# Designing a minibinder for an anti-sigma factor antagonist

The target is an anti-sigma factor antagonist.

Target sequence: MELSSKTEDQVRIVTVKDTRIDAAVAIEFKDAMRAATDDGPDLVVLDLAAVGFIDSSGLGAIVAAMKHLAPQRKLALAGLTPPVDKVFRLTRMDSVFSLYPTLDDARSALAT

Starting binder: SFEEEVLAAVLEIARNPDLLEAVIVFLRRFLKDIESDGDDPITRSIIRFLRALIRELEKVKEEQ

Predicted starting complex, target first:
């Protein structure tokens, strides 16, 4: 499980490099998210543009990452591919997370 | 509303009844994972929705 991170204008952008977030990597994903967000600004964007698949454990790991950051820090998601977007919408995770079609949309929304 | 969101999800999933069982299995596994993750307002909200959705999908499956 590979994440990269950078900070832009008071937003921490964490990019998932892997194409899958599933049971095989769920624990490693949670650990890497904590390391990538141990410090930094209150706003965090998870860029999922490379991710083409998640299972129930992968979805649970993303929820766990959001809960770890809450309530002080906010986790937004960007670039959900069609299969991943369907999972989030069917589970109503669009009421739990701020979802943006692209990373640029998230940047524009959060630049205030 | 909550009821409208549950219905919308049921209708979307039911469009492909061949996937109904696989979706129910996915949702049950997600629910079990979330239930083990603690008791907070976010978790309770997710659990409430998942339980209602699974219940309605199981009714649809029984009617087949």
């Amino acid at each position: 499980m590979e994440l990269s991170s950078k900070t832009e204008d008071q937003v921490r952008i964490v990019t998932v490099k892997d194409t899958r977030i599933d049971a095989a990597v769920a624990i490693e994903f949670k650990d890497a998210m904590r390391a990538a967000t141990d410090d930094g600004p209150d706003l965090v964007v998870l860029d999922l543009a490379a991710v083409g698949f998640i299972d129930s454990s992968g979805l649970g790991a993303i929820v766990a990452a959001m809960k770890h950051l809450a309530p002080q820090r906010k986790l937004a998601l960007a670039g959900l591919t069609p299969p991943v977007d369907k999972v989030f919408r069917l589970t109503r995770m669009d009421s739990v997370f701020s979802l943006y079609p692209t990373l640029d949309d998230a940047r524009s929304a959060l630049a205030t | 509303s909550f009821e409208e969101e549950v219905l919308a999800a049921v209708l979307e999933i039911a469009r492909n009844p061949d996937l109904l069982e696989a979706v129910i299995v996915f949702l049950r596994r997600f629910l079990k994972d979330i239930e083990s993750d603690g008791d907070d307002p976010i978790t309770r909200s997710i659990i409430r929705f998942l339980r209602a959705l699974i219940r309605e999908l199981e009714k649809v499956k029984e009617e087949q």

All structures and binding outcomes here are computed predictions, not measurements.

## Around the target's Arg92 and Lys67

The starting binder is the first working design. Its Glu5, in helix 1, forms a salt bridge with the target's Arg92, and Asp33, in helix 2, grazes the target's Ser56 and Gly60. What happens to binding if we swap Glu5 to Arg and Asp33 to Asn?

Predicted binding decreases, so the working design stays. Asn33 hydrogen-bonds to the backbone of Ser56, but Arg5 only brushes Arg92. Replacing an attractive charge pair with like charges probably contributes.

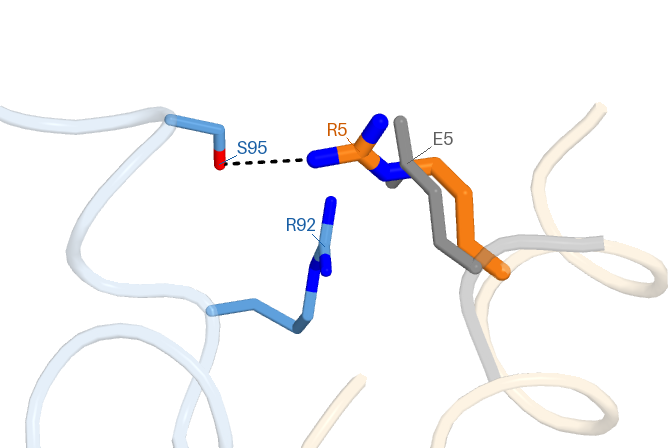
Glu5 to Arg near the target's Arg92 and Ser95, with the old side chain gray, the new one orange and target residues blue. Each close-up shows one of several predicted models, with close polar atoms joined by dashes; a bond that most other predictions lack is treated as absent in the text.

The binder's Glu5 pairs with the target's Arg92, and Asp37, in helix 2, with the target's Lys67. What verdict describes the effect of Glu5 to Gln with Asp37 to Thr?

Decline, the prediction says. Both new residues hydrogen-bond to the old partners, but neutral side chains cannot keep the salt bridges, which may explain the loss.

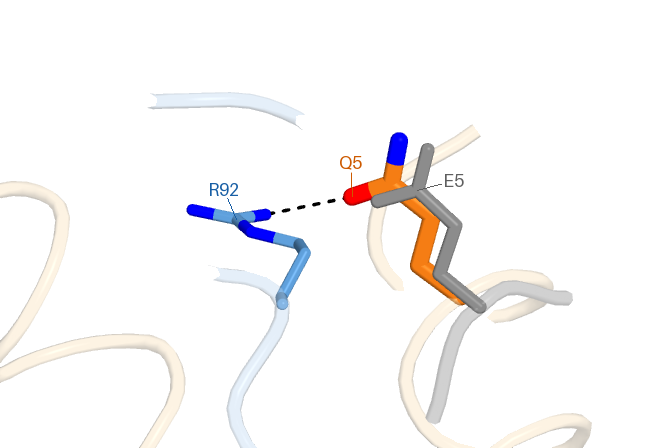
Glu5 to Gln beside the target's Arg92.

The binder's Asp33 skims the target's Ser56 and Gly60, while Thr43, in helix 3, hydrogen-bonds to the target's Lys67. Could Asp33 to Ser with Thr43 to Gln give a tighter hold?

No, the predicted hold is looser. Both positions keep their contacts, yet elsewhere the binder loses packing against the target's Val63, Leu90 and Arg92. The longer glutamine may shift how the binder sits.

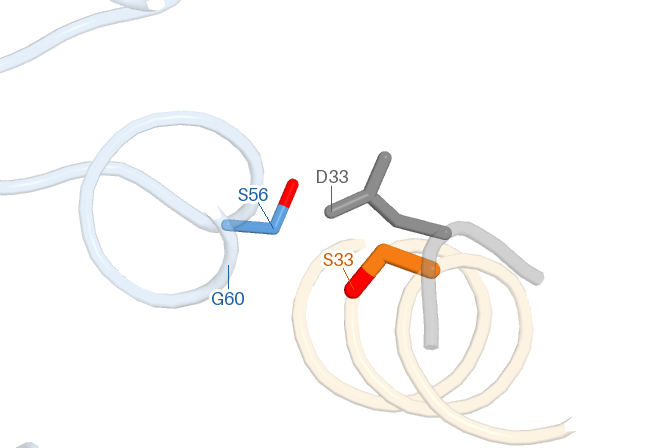
Asp33 to Ser beside the target's Ser56 and Gly60.

The binder's loop residue Asp40 forms a salt bridge with the target's Lys67, and Phe49, in helix 3, rests on the target's Thr91 and Arg92. How does binding respond to Asp40 to Arg with Phe49 to Leu?

Predicted binding decreases sharply. Arg40 hydrogen-bonds to the backbone of Lys67, and Leu49 keeps only Arg92. Putting a positive charge beside the lysine is a plausible cause, though the swaps are not separated.

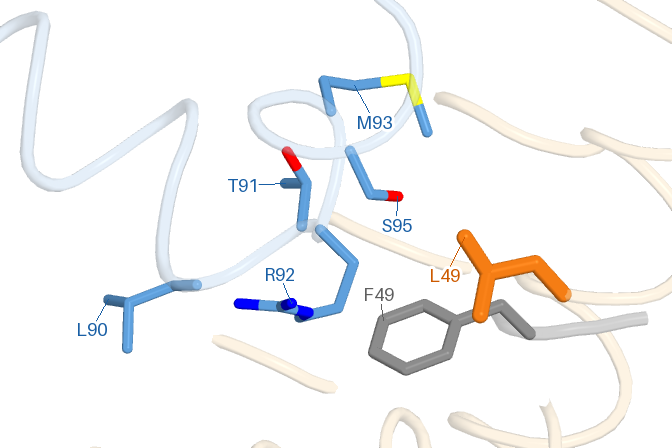
Phe49 to Leu beside the target's Thr91, Arg92 and Met93.

The binder's Ile13, in helix 1, lies against the target's Leu90, and Phe49 against the target's Thr91 and Arg92. What change follows from Ile13 to Leu with Phe49 to Ile?

None to speak of is predicted, and the working design stays. Leu13 only grazes Leu90 and Ile49 leaves Thr91, but the binder's Phe26 and Leu27 now reach that threonine. Position 49 seems able to manage without a ring, which casts more suspicion on Arg40 in the previous candidate.

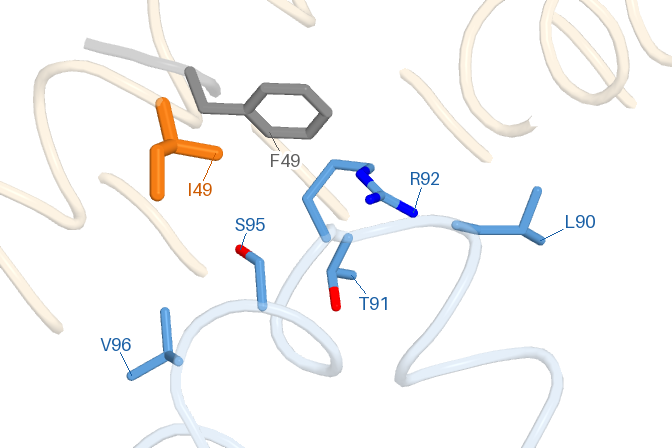
Phe49 to Ile near the target's Leu90, Thr91 and Arg92.

## The middle of the interface and its neighbours

The binder's Glu5 pairs with the target's Arg92, and Phe30, in helix 2, covers the target's Ser56, Leu59, Gly60, Val63, Thr91 and Met93. Could Glu5 to Lys with Phe30 to Ile tighten the grip?

No, the predicted grip is far looser, and the binder cannot be placed reliably. There are no new contacts to read, but a reversed charge and the loss of a broad ring could both contribute.

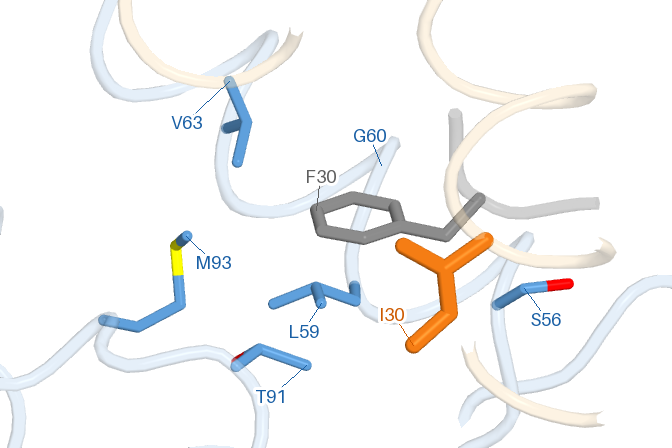
Phe30 to Ile among the target's Leu59, Gly60, Val63 and Met93.

In the binder's helix 3, Thr43 hydrogen-bonds to the target's Lys67, and Leu53 just reaches the target's Leu90. What happens to binding with Thr43 to Ser and Leu53 to Tyr?

Predicted binding increases, and this candidate becomes the working design. Ser43 keeps the hydrogen bond. Tyr53 lies against the target's Thr91 and Arg92 and hydrogen-bonds to the backbone of Leu90, while the binder's Glu5 loses its salt bridge. Tyrosine's reach and hydroxyl offer a likely explanation, although the swaps came together.

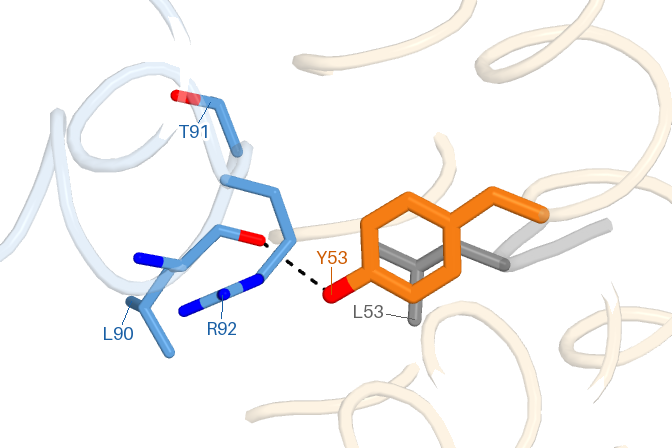
Leu53 to Tyr beside the target's Leu90, Thr91 and Arg92.

The binder's Asp33 brushes the target's Ser56, Ser57 and Gly60, and Ile34 meets the target's Val63. Which word sums up the change from Asp33 to Asn with Ile34 to Leu?

None, roughly, in the prediction, so neither swap is kept. Asn33 still brushes the serines and Leu34 still meets Val63. Both resemble the old residues in size, which probably preserves the fit.

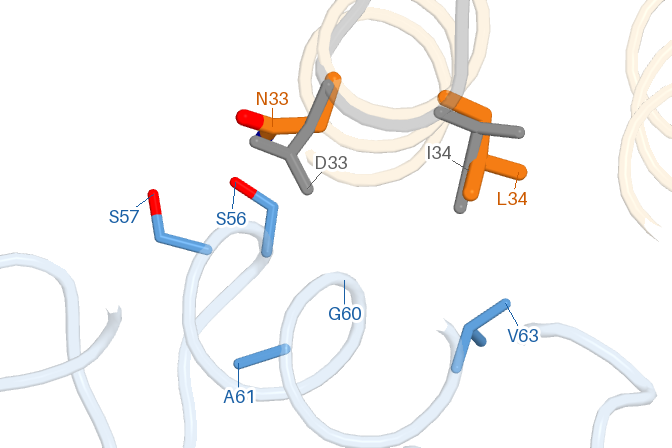
Asp33 to Asn and Ile34 to Leu near the target's Ser56, Ser57 and Val63.

The binder's Phe30 now covers the target's Leu59, Gly60, Val63 and Met93, with Asp33 lightly touching the target's Ser56, Ser57 and Gly60. Could Phe30 to Tyr with Asp33 to Gln make it hold more tightly?

No, a looser hold is predicted. Gln33 settles against Ser57, but Tyr30 loses Val63, and the binder's Asp37 loses its salt bridge to the target's Lys67. An added hydroxyl may fit this largely nonpolar patch poorly.

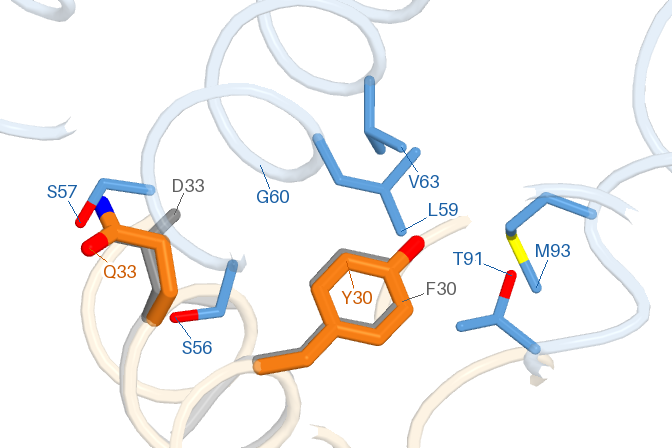
Phe30 to Tyr and Asp33 to Gln near the target's Ser57, Leu59 and Val63.

The binder's Ala9, in helix 1, touches the target's Arg92, and Tyr53 engages the target's Leu90, Thr91 and Arg92. What does binding do after Ala9 to Lys with Tyr53 to Leu?

Predicted binding stays about level, and the working design keeps Tyr53. Leu53 only grazes Leu90, but Lys9 lies against that residue and hydrogen-bonds to the backbone of the target's Arg89. The binder's Glu5 also regains its salt bridge. These gains may offset the missing tyrosine, which is evidently replaceable here.

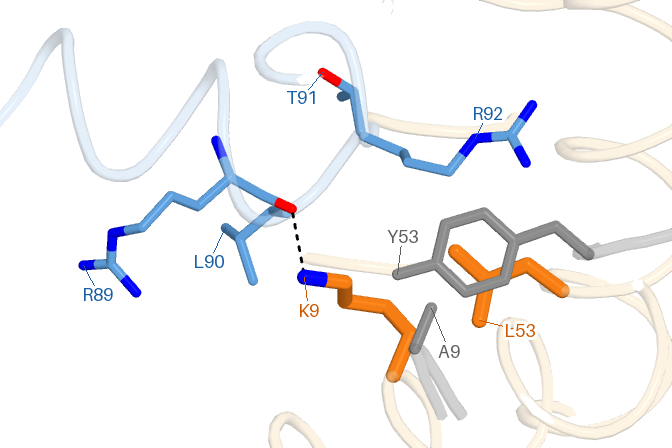
Tyr53 to Leu and Ala9 to Lys near the target's Arg89, Leu90, Thr91 and Arg92.

The binder's Phe26, in helix 2, spans the target's Asp55, Ser56, Leu59, Val87 and Thr91, while Tyr53 meets the target's Leu90, Thr91 and Arg92. What verdict fits Phe26 to Gln with Tyr53 to Asn?

Decline, and a steep one, is predicted, with no trustworthy arrangement of the complex. Exchanging both rings for smaller polar amides probably removes too much nonpolar contact.

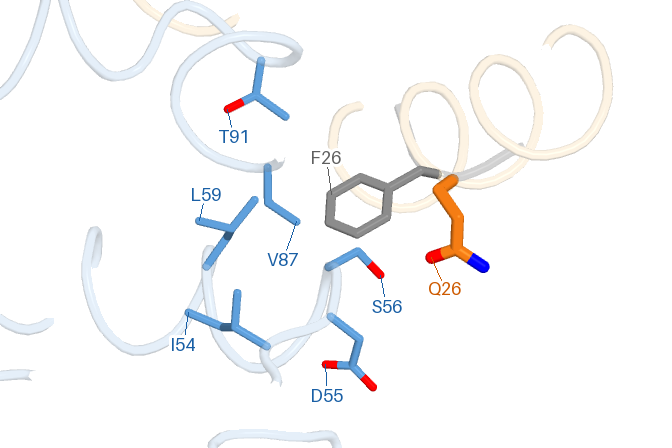
Phe26 to Gln among the target's Asp55, Ser56, Leu59 and Val87.

The binder's Phe30 sits on the target's Leu59, Gly60, Val63 and Met93, and Asp40 pairs with the target's Lys67. Could Phe30 to Val with Asp40 to Glu strengthen the hold?

No, the modelled hold is much looser. Glu40 preserves the salt bridge, whereas Val30 reaches only the target's Ser56 and Leu59. Valine is hydrophobic but probably too small to cover the patch.

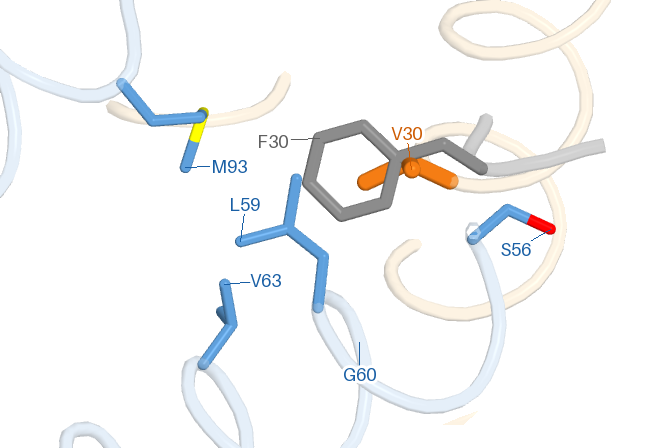
Phe30 to Val near the target's Ser56, Leu59, Val63 and Met93.

The binder's Ala9 touches the target's Arg92, and Phe26 spreads over the target's Asp55, Ser56, Leu59, Val87 and Thr91. What becomes of binding with Ala9 to Tyr and Phe26 to Gln?

Predicted binding falls steeply. Tyr9 rests on the target's Arg89 and hydrogen-bonds to it, but Gln26 merely brushes Ser56. Both candidates carrying Gln26 fare badly, suggesting that a large nonpolar group matters here.

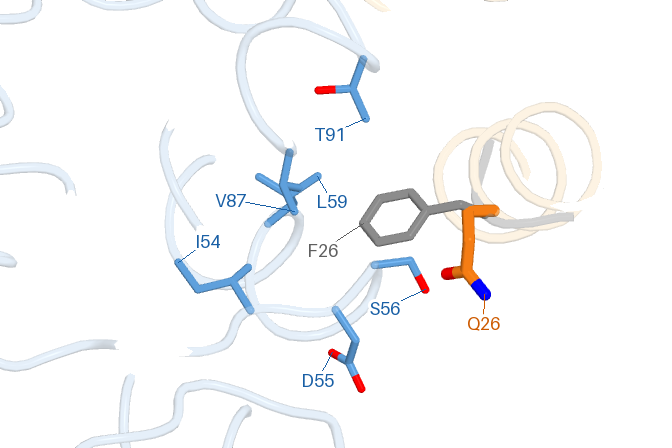
Phe26 to Gln near the target's Ser56, Leu59, Val87 and Thr91.

The binder's Phe30 covers the target's Leu59, Gly60, Val63 and Met93, and Asp33 skims the target's Ser56, Ser57 and Gly60. What comes of Phe30 to Thr with Asp33 to Thr?

Decline is the prediction. Thr33 rests on Gly60, Thr30 keeps only Leu59, and the binder's Ile46 loses Met93. Every candidate replacing Phe30 has fared worse, each with a second swap, so phenylalanine's size and nonpolar face probably suit this site together.

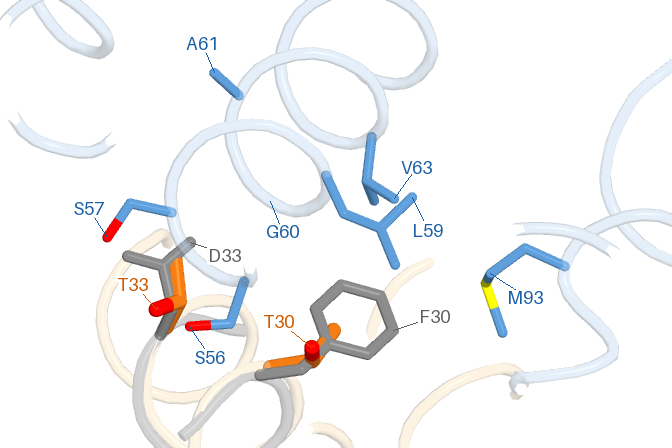
Phe30 to Thr and Asp33 to Thr near the target's Leu59, Gly60 and Met93.

## The binder's outer surface and the interface rim

The binder's Arg15, in helix 1, and Arg55, in helix 3, make no lasting contact with the target. Could Arg15 to Lys with Arg55 to Lys give a tighter hold?

Yes, a tighter hold is predicted, and this becomes the working design. Neither lysine engages the target. Elsewhere the binder's Glu5 pairs with the target's Arg92 again and Phe49 reaches the target's Met93, while other packing is lost. The contacts do not clearly explain the gain.

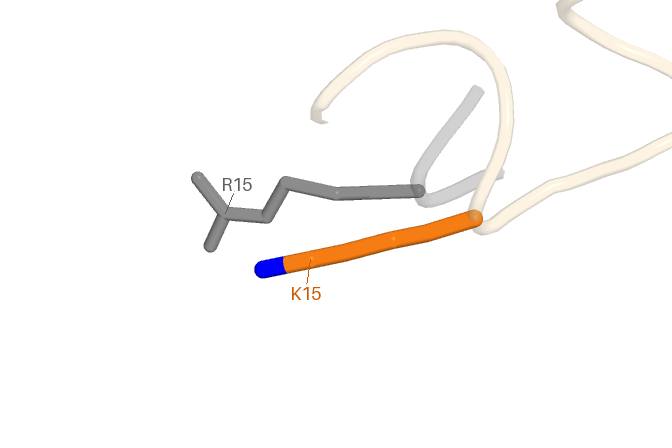
Arg15 to Lys, with no target residue close enough to be drawn.

The binder's Glu3, in helix 1, and Ala22, in helix 2, also lack a regular partner on the target. What happens to binding with Glu3 to Arg and Ala22 to Pro?

Predicted binding increases, and both swaps join the working design. Neither new residue engages the target. The binder's Ile42 and Ile46 recover the target's Met66 and Met93 respectively, while Glu5 loses its salt bridge. Proline might stiffen this part of the binder, but the contacts leave the cause open.

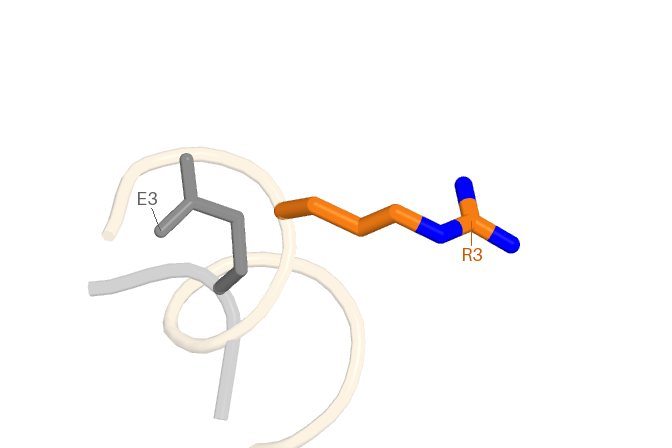
Glu3 to Arg, with the old binder laid onto the new pose and no target residue close enough to be drawn.

The binder's Glu12, in helix 1, grazes the target's Arg92, and Ser36, in helix 2, has no consistent contact. Which word describes the change from Glu12 to Asp with Ser36 to Gly?

None of note is predicted, so the working design stays. Asp12 still grazes Arg92, Gly36 stays uninvolved, and the binder's Asp33 gains hydrogen bonds to the target's Ser57. Both swapped positions seem to contribute little.

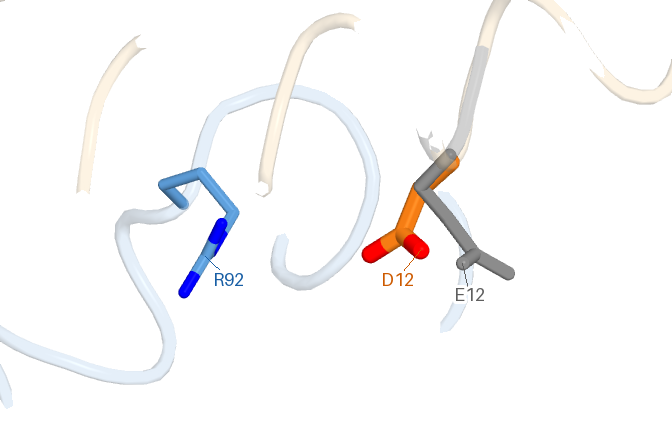
Glu12 to Asp near the target's Arg92.

The binder's Glu5 now makes no regular contact with the target, and neither does Glu63 at the end of helix 3. Could Glu5 to Arg with Glu63 to Gln tighten the hold?

No, the predicted hold stays similar, and neither swap is kept. Both new residues remain unengaged. Arg5 accompanied a decline earlier, when it broke a salt bridge, and here it has none to break. A swap's cost seems to depend on the design receiving it.

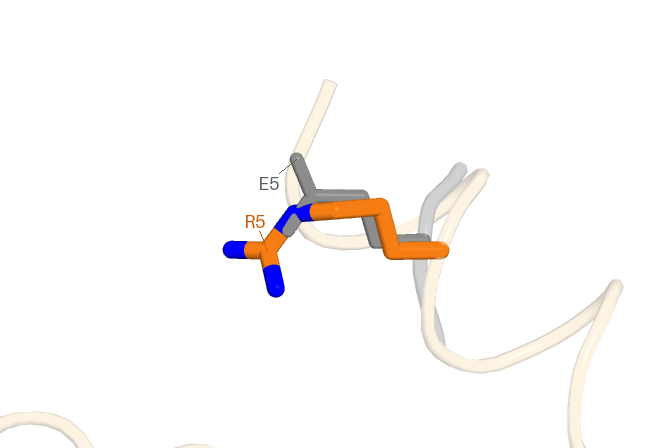
Glu5 to Arg, with no target residue close enough to be drawn.

In the binder's helix 3, Ile42 lies against the target's Met66 and Lys67, and Ser43 hydrogen-bonds to that lysine. How does binding change with Ile42 to Arg and Ser43 to Gln?

Predicted binding decreases sharply. Gln43 keeps the hydrogen bond, but Arg42 only brushes the target's Ala70 and Pro71, and the binder's Asp40 loses its salt bridge. Arginine probably suits neither the nonpolar methionine nor the positive lysine. Gln43 may share the blame, having appeared in an earlier decline.

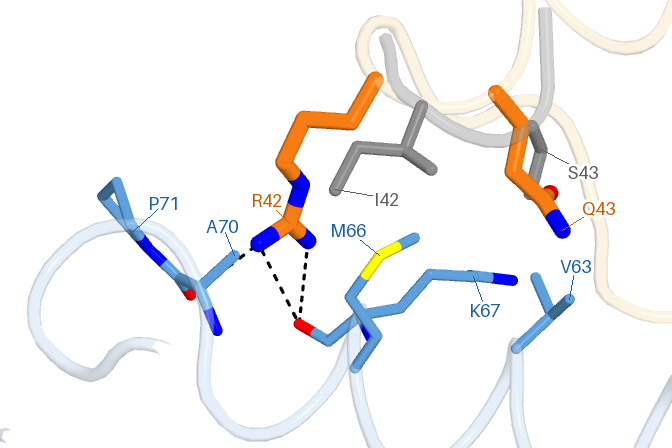
Ile42 to Arg and Ser43 to Gln near the target's Met66, Lys67, Ala70 and Pro71.

## The whole interface

The best design overall carries Glu3 to Arg, Arg15 to Lys, Ala22 to Pro, Thr43 to Ser, Leu53 to Tyr and Arg55 to Lys. It is predicted to bind far better than the starting binder, with a confidently modelled interface.

Final binder: SFREEVLAAVLEIAKNPDLLEPVIVFLRRFLKDIESDGDDPISRSIIRFLRAYIKELEKVKEEQ

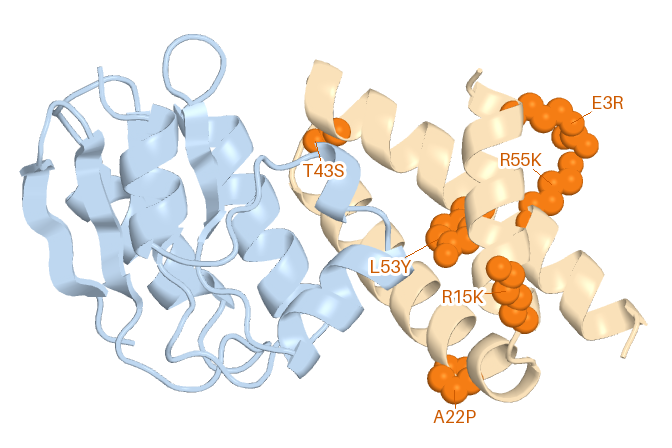
The whole final complex, with the target pale blue, the binder pale orange and side chains that differ from the start as orange spheres.

The predictions favor a nonpolar center built on the binder's Phe26 and Phe30, which together cover the target's Leu59, Gly60, Val63, Val87 and Met93. Around them, the binder's hydrophobic Ile13, Leu27, Ile34, Ile42 and Ile46 meet the target's Leu90, Thr91, Val63, Met66 and Met93 respectively.

Near the target's Lys67, they favor acidic side chains at binder positions 37 and 40 and a small hydroxyl-bearing one at 43. Along the target's Leu90 to Arg92, they favor a bulky nonpolar residue at binder position 49 and tyrosine at 53, which adds a hydrogen bond to the target's backbone, though other contacts can apparently substitute.

They argue against smaller or more polar replacements for Phe26 and Phe30, and against arginine at binder positions 40 and 42 or glutamine at 43. Since swaps were always paired, these preferences remain inferences.